The target is the HTH-type transcriptional regulator Xre from an unclassified Pseudovibrio, possibly a single domain of it.

Target sequence: MEKAAKQYESIGNRLRLIRDHTGLTQQEFAEKHGFNRARYNHWETGLRRISLDCAYKIRETYDITLDYIYLGREAGLPQSFIQTISKPTTKK

Starting nanobody, numbered sequentially along the chain: QVQLQESGGGLVQAGGSLRLSCAASGSLAGLVGYGWYRQAPGKEREFVATISWVGVTNYADSVKGRFTISRDNAKNTVYLQMNSLKPEDTAVYYCAVRLRESYYDPDYEQYWGQGTQVTVSS

This is the structural model for those sequences.
Amino acid sequence: MEKAAKQYESIGNRLRLIRDHTGLTQQEFAEKHGFNRARYNHWETGLRRISLDCAYKIRETYDITLDYIYLGREAGLPQSFIQTISKPTTKK
Amino acid sequence: QVQLQESGGGLVQAGGSLRLSCAASGSLAGLVGYGWYRQAPGKEREFVATISWVGVTNYADSVKGRFTISRDNAKNTVYLQMNSLKPEDTAVYYCAVRLRESYYDPDYEQYWGQGTQVTVSS
């Protein structure tokens, strides 16, 4: 499969940034929210789009907006999360 | 190259307290957080607590309210304050540093300390 050209890559990348905010592994993050780990990995890689019900759980835990998850809009994000997305990342 | 230097373990009476420290040094670009794990004899290593670089914490149910994880970003050090210790807390405690070293990695690179023994006598 063409993992690098996946339809939901932008959503998946933002999910990965959210998980970086928590410092949790995929297994730990999935367990915390009641997600199946393999399904969560498919969302993070962009193979599948996270469902609204599951995105809502993440919003309730961290106050990260659905507009950020699905659309990348940064308005209304918690300041601690803005620190996470402003931190230097490894090069692609 | 990441080096971890742990301290603070030892023998303590039930109900007592210990404070573990773990200082990280070396190539820490991409640091996302720290964790503490423990392993009792004959058991699998289990999650105790994590703290992200920005301070988001998570705890195992068995230690909530008794243990507190904290970090000092200026010193690249993570701490575990353990209060109200019980004999079942007896284990080797390991610190871990979590880095996202590669954009394409699905999960973190983890570097482990050597472990420090905590023994809680009744």
């Amino acid at each position: 499969m063409e993992k690098a050209a996946k339809q939901y890559e932008s959503i998946g990348n933002r999910l990965r940034l959210i998980r970086d905010h928590t410092g949790l592994t995929q297994q730990e993050f999935a367990e915390k929210h009641g997600f199946n780990r393999a399904r969560y990995n498919h969302w993070e890689t962009g193979l599948r789009r996270i469902s609204l019900d599951c995105a809502y759980k993440i919003r309730e835990t961290y106050d990260i907006t659905l507009d950020y998850i699905y659309l990348g809009r940064e308005a209304g994000l918690p300041q601690s999360f803005i620190q996470t997305i402003s931190k230097p990342t490894t090069k692609k | 190259q990441v080096q971890l230097q742990e301290s603070g373990g030892g023998l303590v009476q039930a109900g007592g307290s210990l404070r573990l420290s773990c200082a990280a040094s070396g190539s820490l670009a991409g640091l996302v957080g720290y964790g503490w794990y423990r392993q009792a004899p004959g058991k699998e290593r289990e999650f105790v607590a994590t703290i992200s670089w920005v301070g988001v914490t998570n705890y195992a149910d068995s230690v909530k309210g008794r243990f507190t994880i904290s970090r000092d970003n200026a010193k690249n050090t993570v701490y575990l304050q353990m209060n109200s210790l019980k004999p079942e807390d007896t284990a080797v405690y390991y610190c871990a540093v979590r880095l996202r070293e590669s954009y394409y990695d699905p999960d973190y690179e983890q570097y482990w300390g050597q472990g420090t023994q905590v023994t809680v006598s009744s």

All structures and binding outcomes here come from prediction, not from experiment.

Y103P, in CDR3, is predicted to leave binding about the same. The binder's Tyr103 lies against target Arg16 and Lys92, whereas proline only grazes Arg16, so the ring seems to contribute little here. The starting nanobody remains the working design.

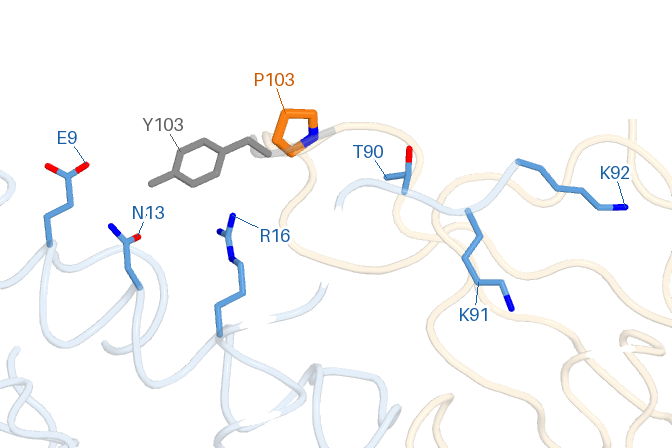
Y103P near target Arg16 and Lys92, with the old side chain gray, the new one orange and target residues blue. Only one of the repeated predictions is pictured each time, with dashes for its possible hydrogen bonds; the text follows the consensus of the predictions, so the two can differ.

S52A, in CDR2, is predicted to weaken binding. Alanine still touches target Thr22 but lacks the hydroxyl that hydrogen-bonds to the backbone of target His21, which probably explains the loss. Elsewhere, binder Asn58 gains a bond to the target's Thr22 backbone and binder Val54 leaves target Gln83. Serine stays.

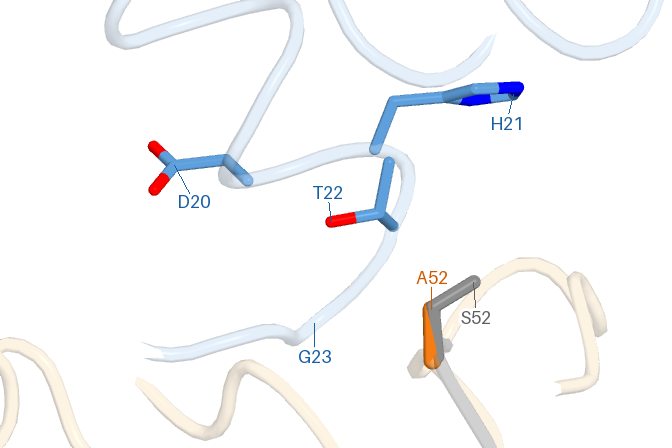
S52A beside target His21 and Thr22.

A variant combining L31F in CDR1 with Y103W and Y108N in CDR3 is predicted to bind much worse and is dropped. It has no reliable pose, so its contacts cannot be read. Of the replaced residues, Tyr108 has the most to lose, bonding to target Arg19 and Asp20 and covering Gly23 through Thr25, but no substitution is isolated.

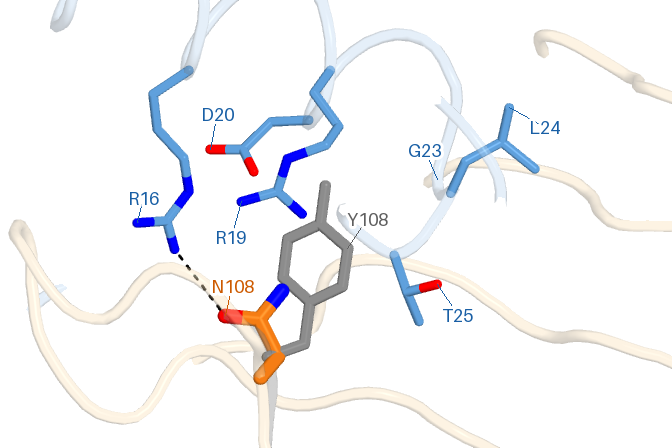
Y108N with target Arg19, Asp20, Leu24 and Thr25.

With Y103R, the modelled interaction is essentially unchanged. Arginine gives up the tyrosine's packing on target Arg16 and Lys92, and a backbone hydrogen bond to Arg16 appears. The position seems tolerant of very different side chains, and the working design keeps tyrosine.

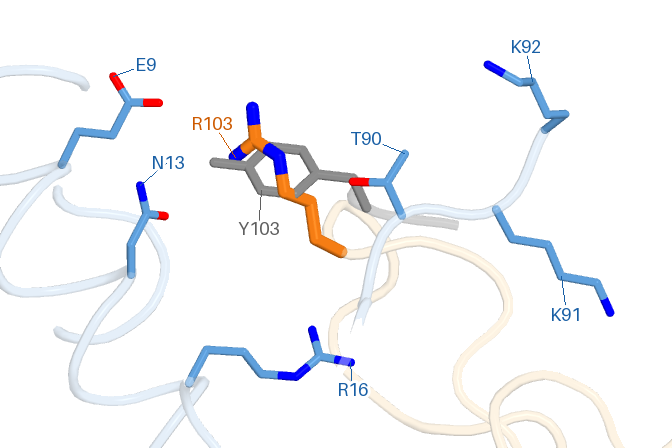
Y103R near target Arg16 and Lys92.

P106T, in CDR3, is predicted to stabilize the complex and enters the working design. The binder's backbone here still bonds to target Arg19, but its bond to Gln26 is absent, as is the contact of binder Val54 with target Gln83. These contacts do not explain the gain. Removing proline's ring may let the loop settle more comfortably.

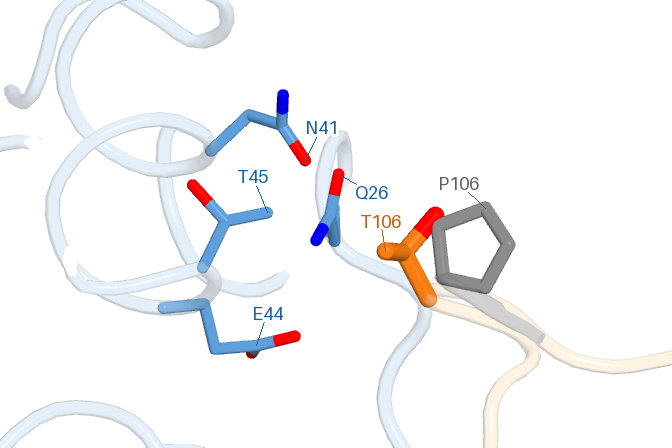
P106T near target Gln26, Asn41 and Thr45.

Y108R is expected to reduce affinity sharply and is discarded. Tyrosine bonds to target Asp20 and rests on Leu24 and Thr25, while arginine finds no lasting partner. The neighboring binder Asp107 also loses its salt bridge to target Arg19 and its hold on Thr25 and Gln26. Some new packing elsewhere does not compensate, suggesting that the tyrosine anchors this stretch of CDR3.

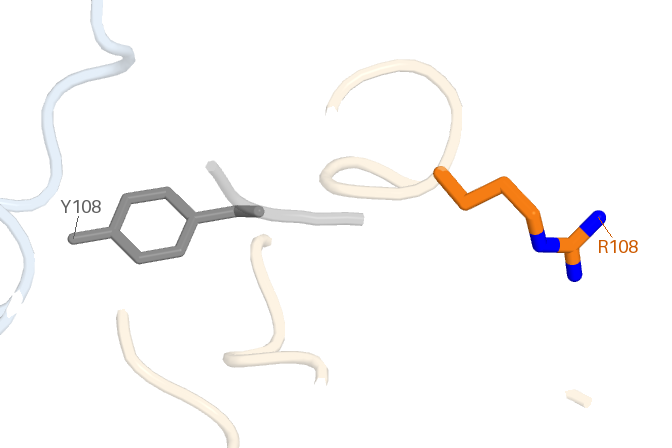
Y108R, with the old binder laid onto the new pose and no target residue close enough to draw.

A29F, in CDR1, is predicted to destabilize the complex severely and is not kept. Ala29 has no persistent contact with the target and the variant has no dependable pose, so contacts offer no explanation. The bulky ring might disturb the loop's shape.

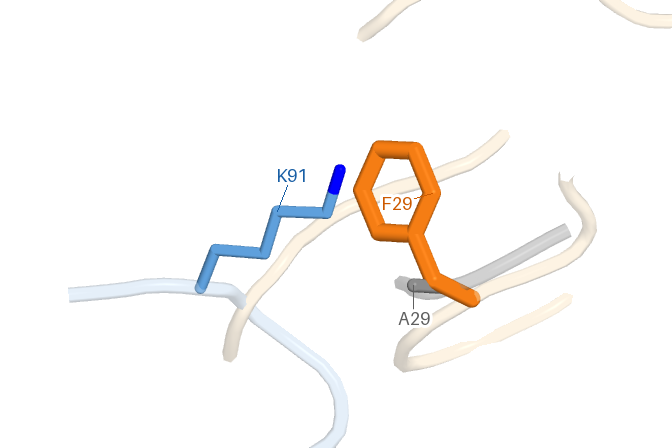
A29F laid onto the earlier design's pose, near target Lys91.

Y108I is predicted to bind worse, so tyrosine stays. Isoleucine retains the packing on target Thr25 but loses Leu24 and cannot hydrogen-bond to Asp20. A hydrophobic side chain apparently does only part of the job of a long ring with a polar tip.

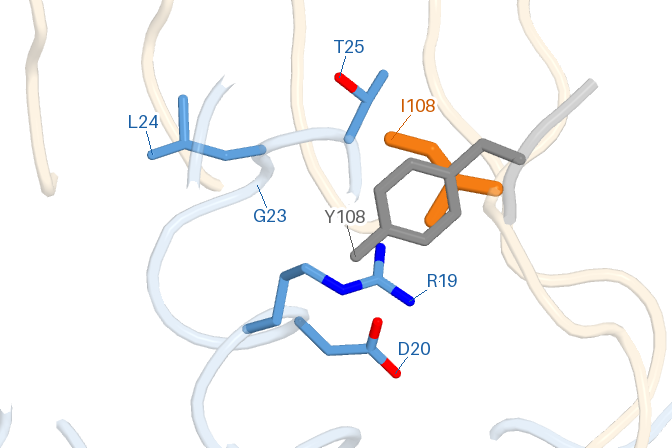
Y108I among target Asp20, Leu24 and Thr25.

When T50Q and V56T in CDR2 are combined with Y108N, the modelled interaction gets far weaker, and the variant is set aside. No trustworthy pose emerges. The original residues pack along the target from His21 to Thr25, and more polar replacements may suit that surface poorly. Y108N is a recurring suspect, though it is again not isolated.

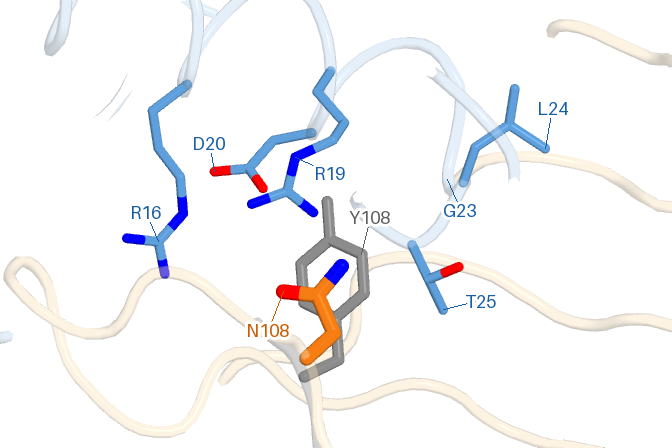
Y108N beside target Asp20, Leu24 and Thr25.

The combination of V32N, V56N and N58W is predicted to weaken binding greatly and is rejected. In the working design, binder Val32 touches target Asp20, Val56 covers His21 and Thr22, and Asn58 touches Leu24 while bonding to Lys32. Lost hydrophobic packing or an oversized tryptophan could be responsible, but without a credible pose the causes cannot be separated.

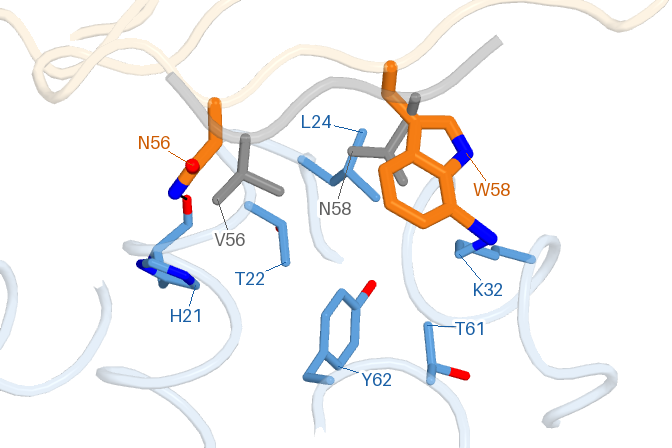
N58W and V56N near target His21, Thr22, Leu24 and Lys32.

R98H, in CDR3, is expected to enhance affinity and is carried forward. Histidine keeps the hydrogen bond to the backbone of target Gly23 but gives up the salt bridge with Glu28. Meanwhile, framework residues Tyr37 and Phe47 gain packing on target Glu28 and Leu24, and binder Asn58 bonds to the backbone of target Thr22. The shorter side chain may allow a closer fit that outweighs the charge pair.

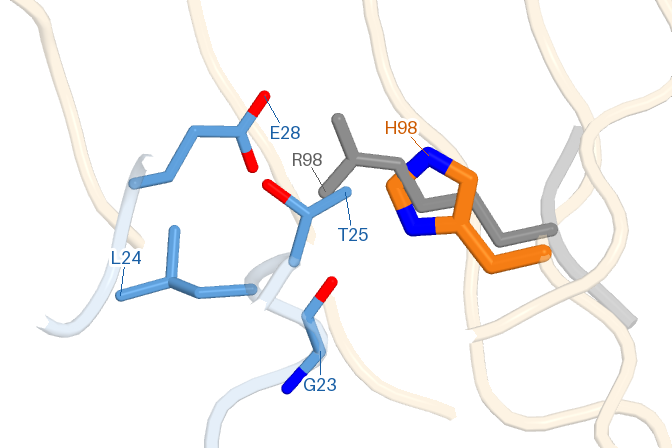
R98H beside target Gly23 and Glu28.

L31F on its own makes no clear difference to predicted binding and is not adopted. The position loses its backbone bond to target Lys87, and phenylalanine finds no stable contact. Binder Trp53 picks up contacts with target Asp20 and Thr84, while binder Tyr108 loses part of its grip on Asp20, so the shifts may cancel out.

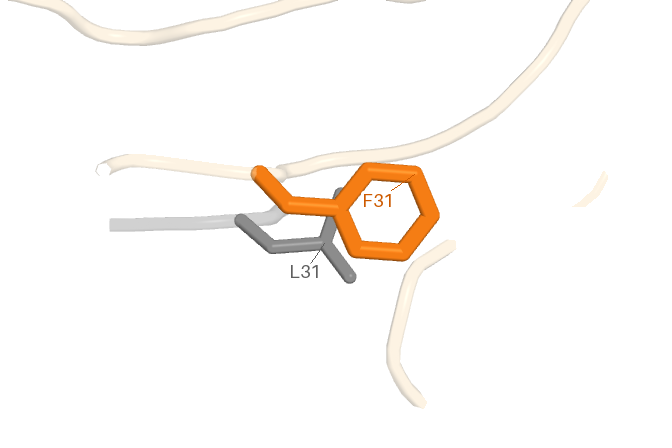
L31F, with no target residue close enough to draw.

L99I, in CDR3, is predicted to bind about as well as the working design, which stays as it is. Neither isomer engages the target consistently, which fits a neutral exchange.

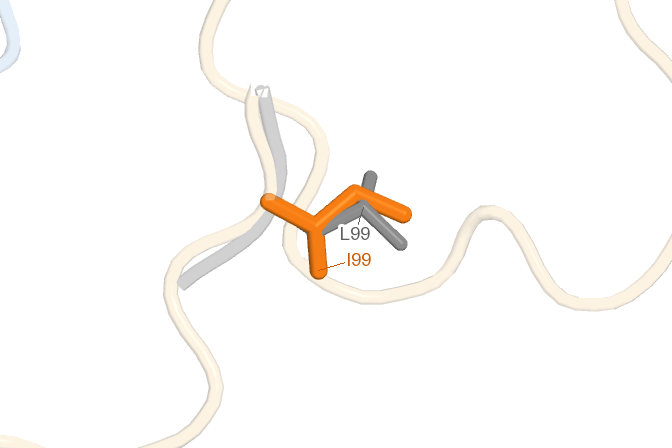
L99I, with no target residue close enough to draw.

Together, G33A in CDR1, W53Y in CDR2 and L99I are predicted to strengthen binding, and all three join the working design. Alanine adds a methyl group against target Gly23. Where tryptophan lay against target Lys87, tyrosine bonds to its backbone and packs on Thr89. Binder Val32, Arg100 and Tyr103 also reach target Thr89, Thr90 and Lys91, respectively, although binder Tyr108 loses its bonds to the target backbone. Since L99I alone is neutral, the gain probably comes from G33A, W53Y or both.

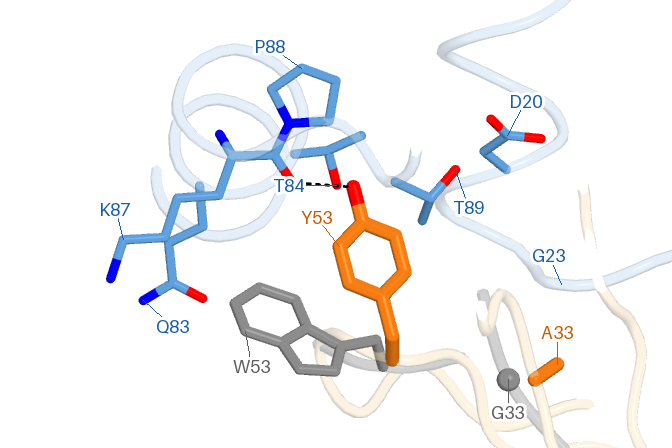
W53Y and G33A with target Gly23, Lys87 and Thr89.

E109D, in CDR3, leaves expected affinity about level and is not retained. It shortens the side chain while preserving its charge, and neither residue has a steady partner on the target.

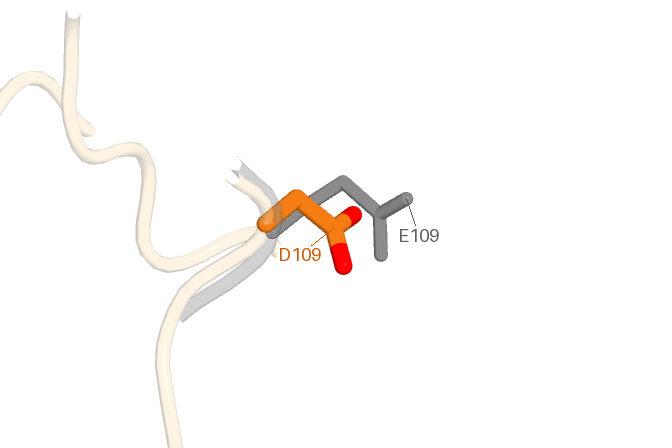
E109D, with no target residue close enough to draw.

A variant with V32Y, H98R and T106P is predicted to destabilize the complex strongly and is abandoned. It yields no reliable pose. It reverses two earlier gains and puts a large ring where binder Val32 fits against target Asp20 and Thr89. The starting design has a well-defined pose with Arg98 and Pro106, so crowding by tyrosine is plausible but unproven.

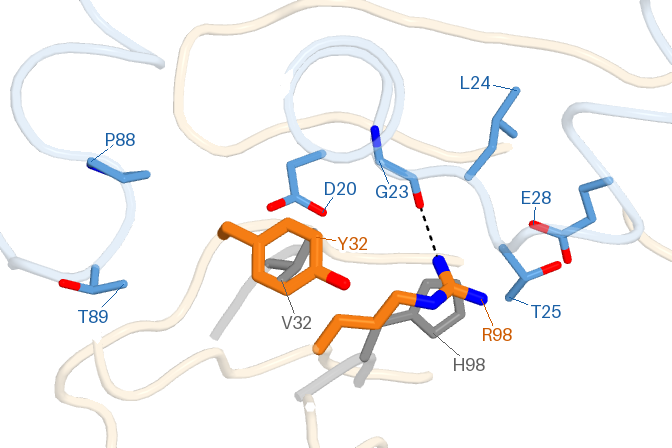
H98R and V32Y near target Asp20, Gly23, Glu28 and Thr89.

With Y103F, T106V and Y108T, the modelled interaction gets much weaker, and the working design stands. Phe103 trades a hydrogen bond to target Asn13 and packing on Lys91 and Lys92 for packing on Asn13 and Leu17. Val106 keeps the backbone bond to target Arg19 but only packs against Gln26, to which Thr106 bonds in the working design. Thr108 scarcely reaches target Asp20, losing the tyrosine's hydrogen bonds and broad packing, and binder Val32 and Tyr53 leave target Thr89. The single substitutions at 108 make Y108T the likeliest cause, though the others may contribute.

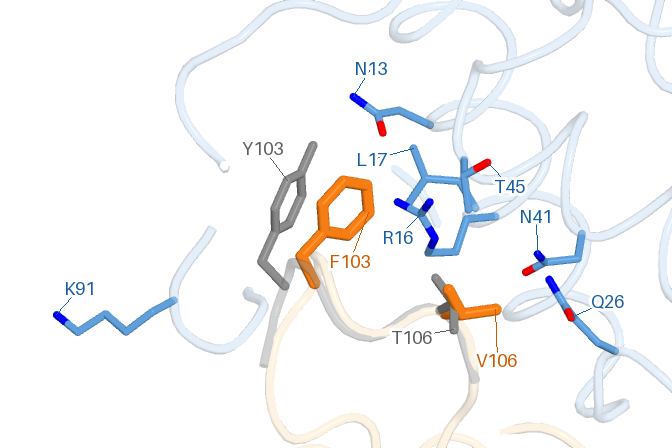
Y103F and T106V near target Asn13, Arg16, Leu17 and Gln26.

S52E is predicted to bind far worse and is not kept. The variant has no dependable pose. Glutamate is probably too long for the serine's place against target His21 and Thr22, and it cannot ordinarily donate a hydrogen bond to a backbone carbonyl. As with alanine, the result points to a need for the small hydroxyl.

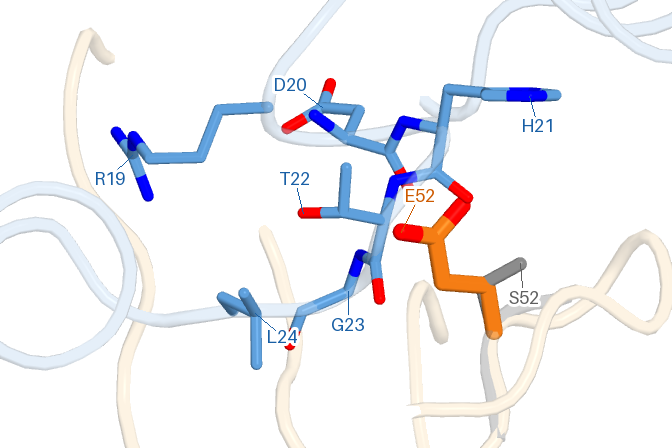
S52E laid onto the earlier design's pose, beside target Asp20, His21 and Thr22.

The best design carries G33A, W53Y, R98H, L99I and P106T. It has a confidently modelled interface and is predicted to bind much better than the starting nanobody.

Final sequence: QVQLQESGGGLVQAGGSLRLSCAASGSLAGLVAYGWYRQAPGKEREFVATISYVGVTNYADSVKGRFTISRDNAKNTVYLQMNSLKPEDTAVYYCAVHIRESYYDTDYEQYWGQGTQVTVSS

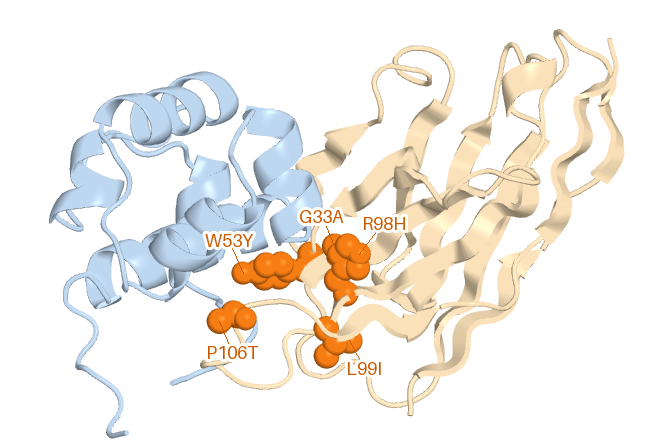
The final complex, with the target pale blue, the binder pale orange and side chains that differ from the start as orange spheres.

The predictions favor a binder that closely covers the target's helix end and adjoining loop, from Arg19 to Gln26. The best-supported requirements are tyrosine at binder position 108, which combines ring packing with hydrogen bonds to target Arg19 and Asp20, and serine at 52, which bonds to the target's His21 backbone. Histidine is preferred over arginine at 98, and threonine over proline at 106. Alanine at 33 and tyrosine at 53 are favored as a pair, meeting target Gly23 and the C-terminal tail.

Other binder contacts look worth preserving, although none is tested alone. Asp107 pairs with target Arg19 and Arg37, and Arg100 with target Asp20. Val32 and Val56 supply compact packing, Asn58 hydrogen-bonds to target Thr22, Lys32 and Tyr62, and framework Tyr37 and Phe47 cover the target's Leu24 and Glu28.

Binder positions 31, 99, 103 and 109 tolerate the single substitutions tried, without a predicted gain. The models argue against replacing Tyr108 or Ser52, against a bulky ring at 29, and against changing several contacting residues at once around the central target loop.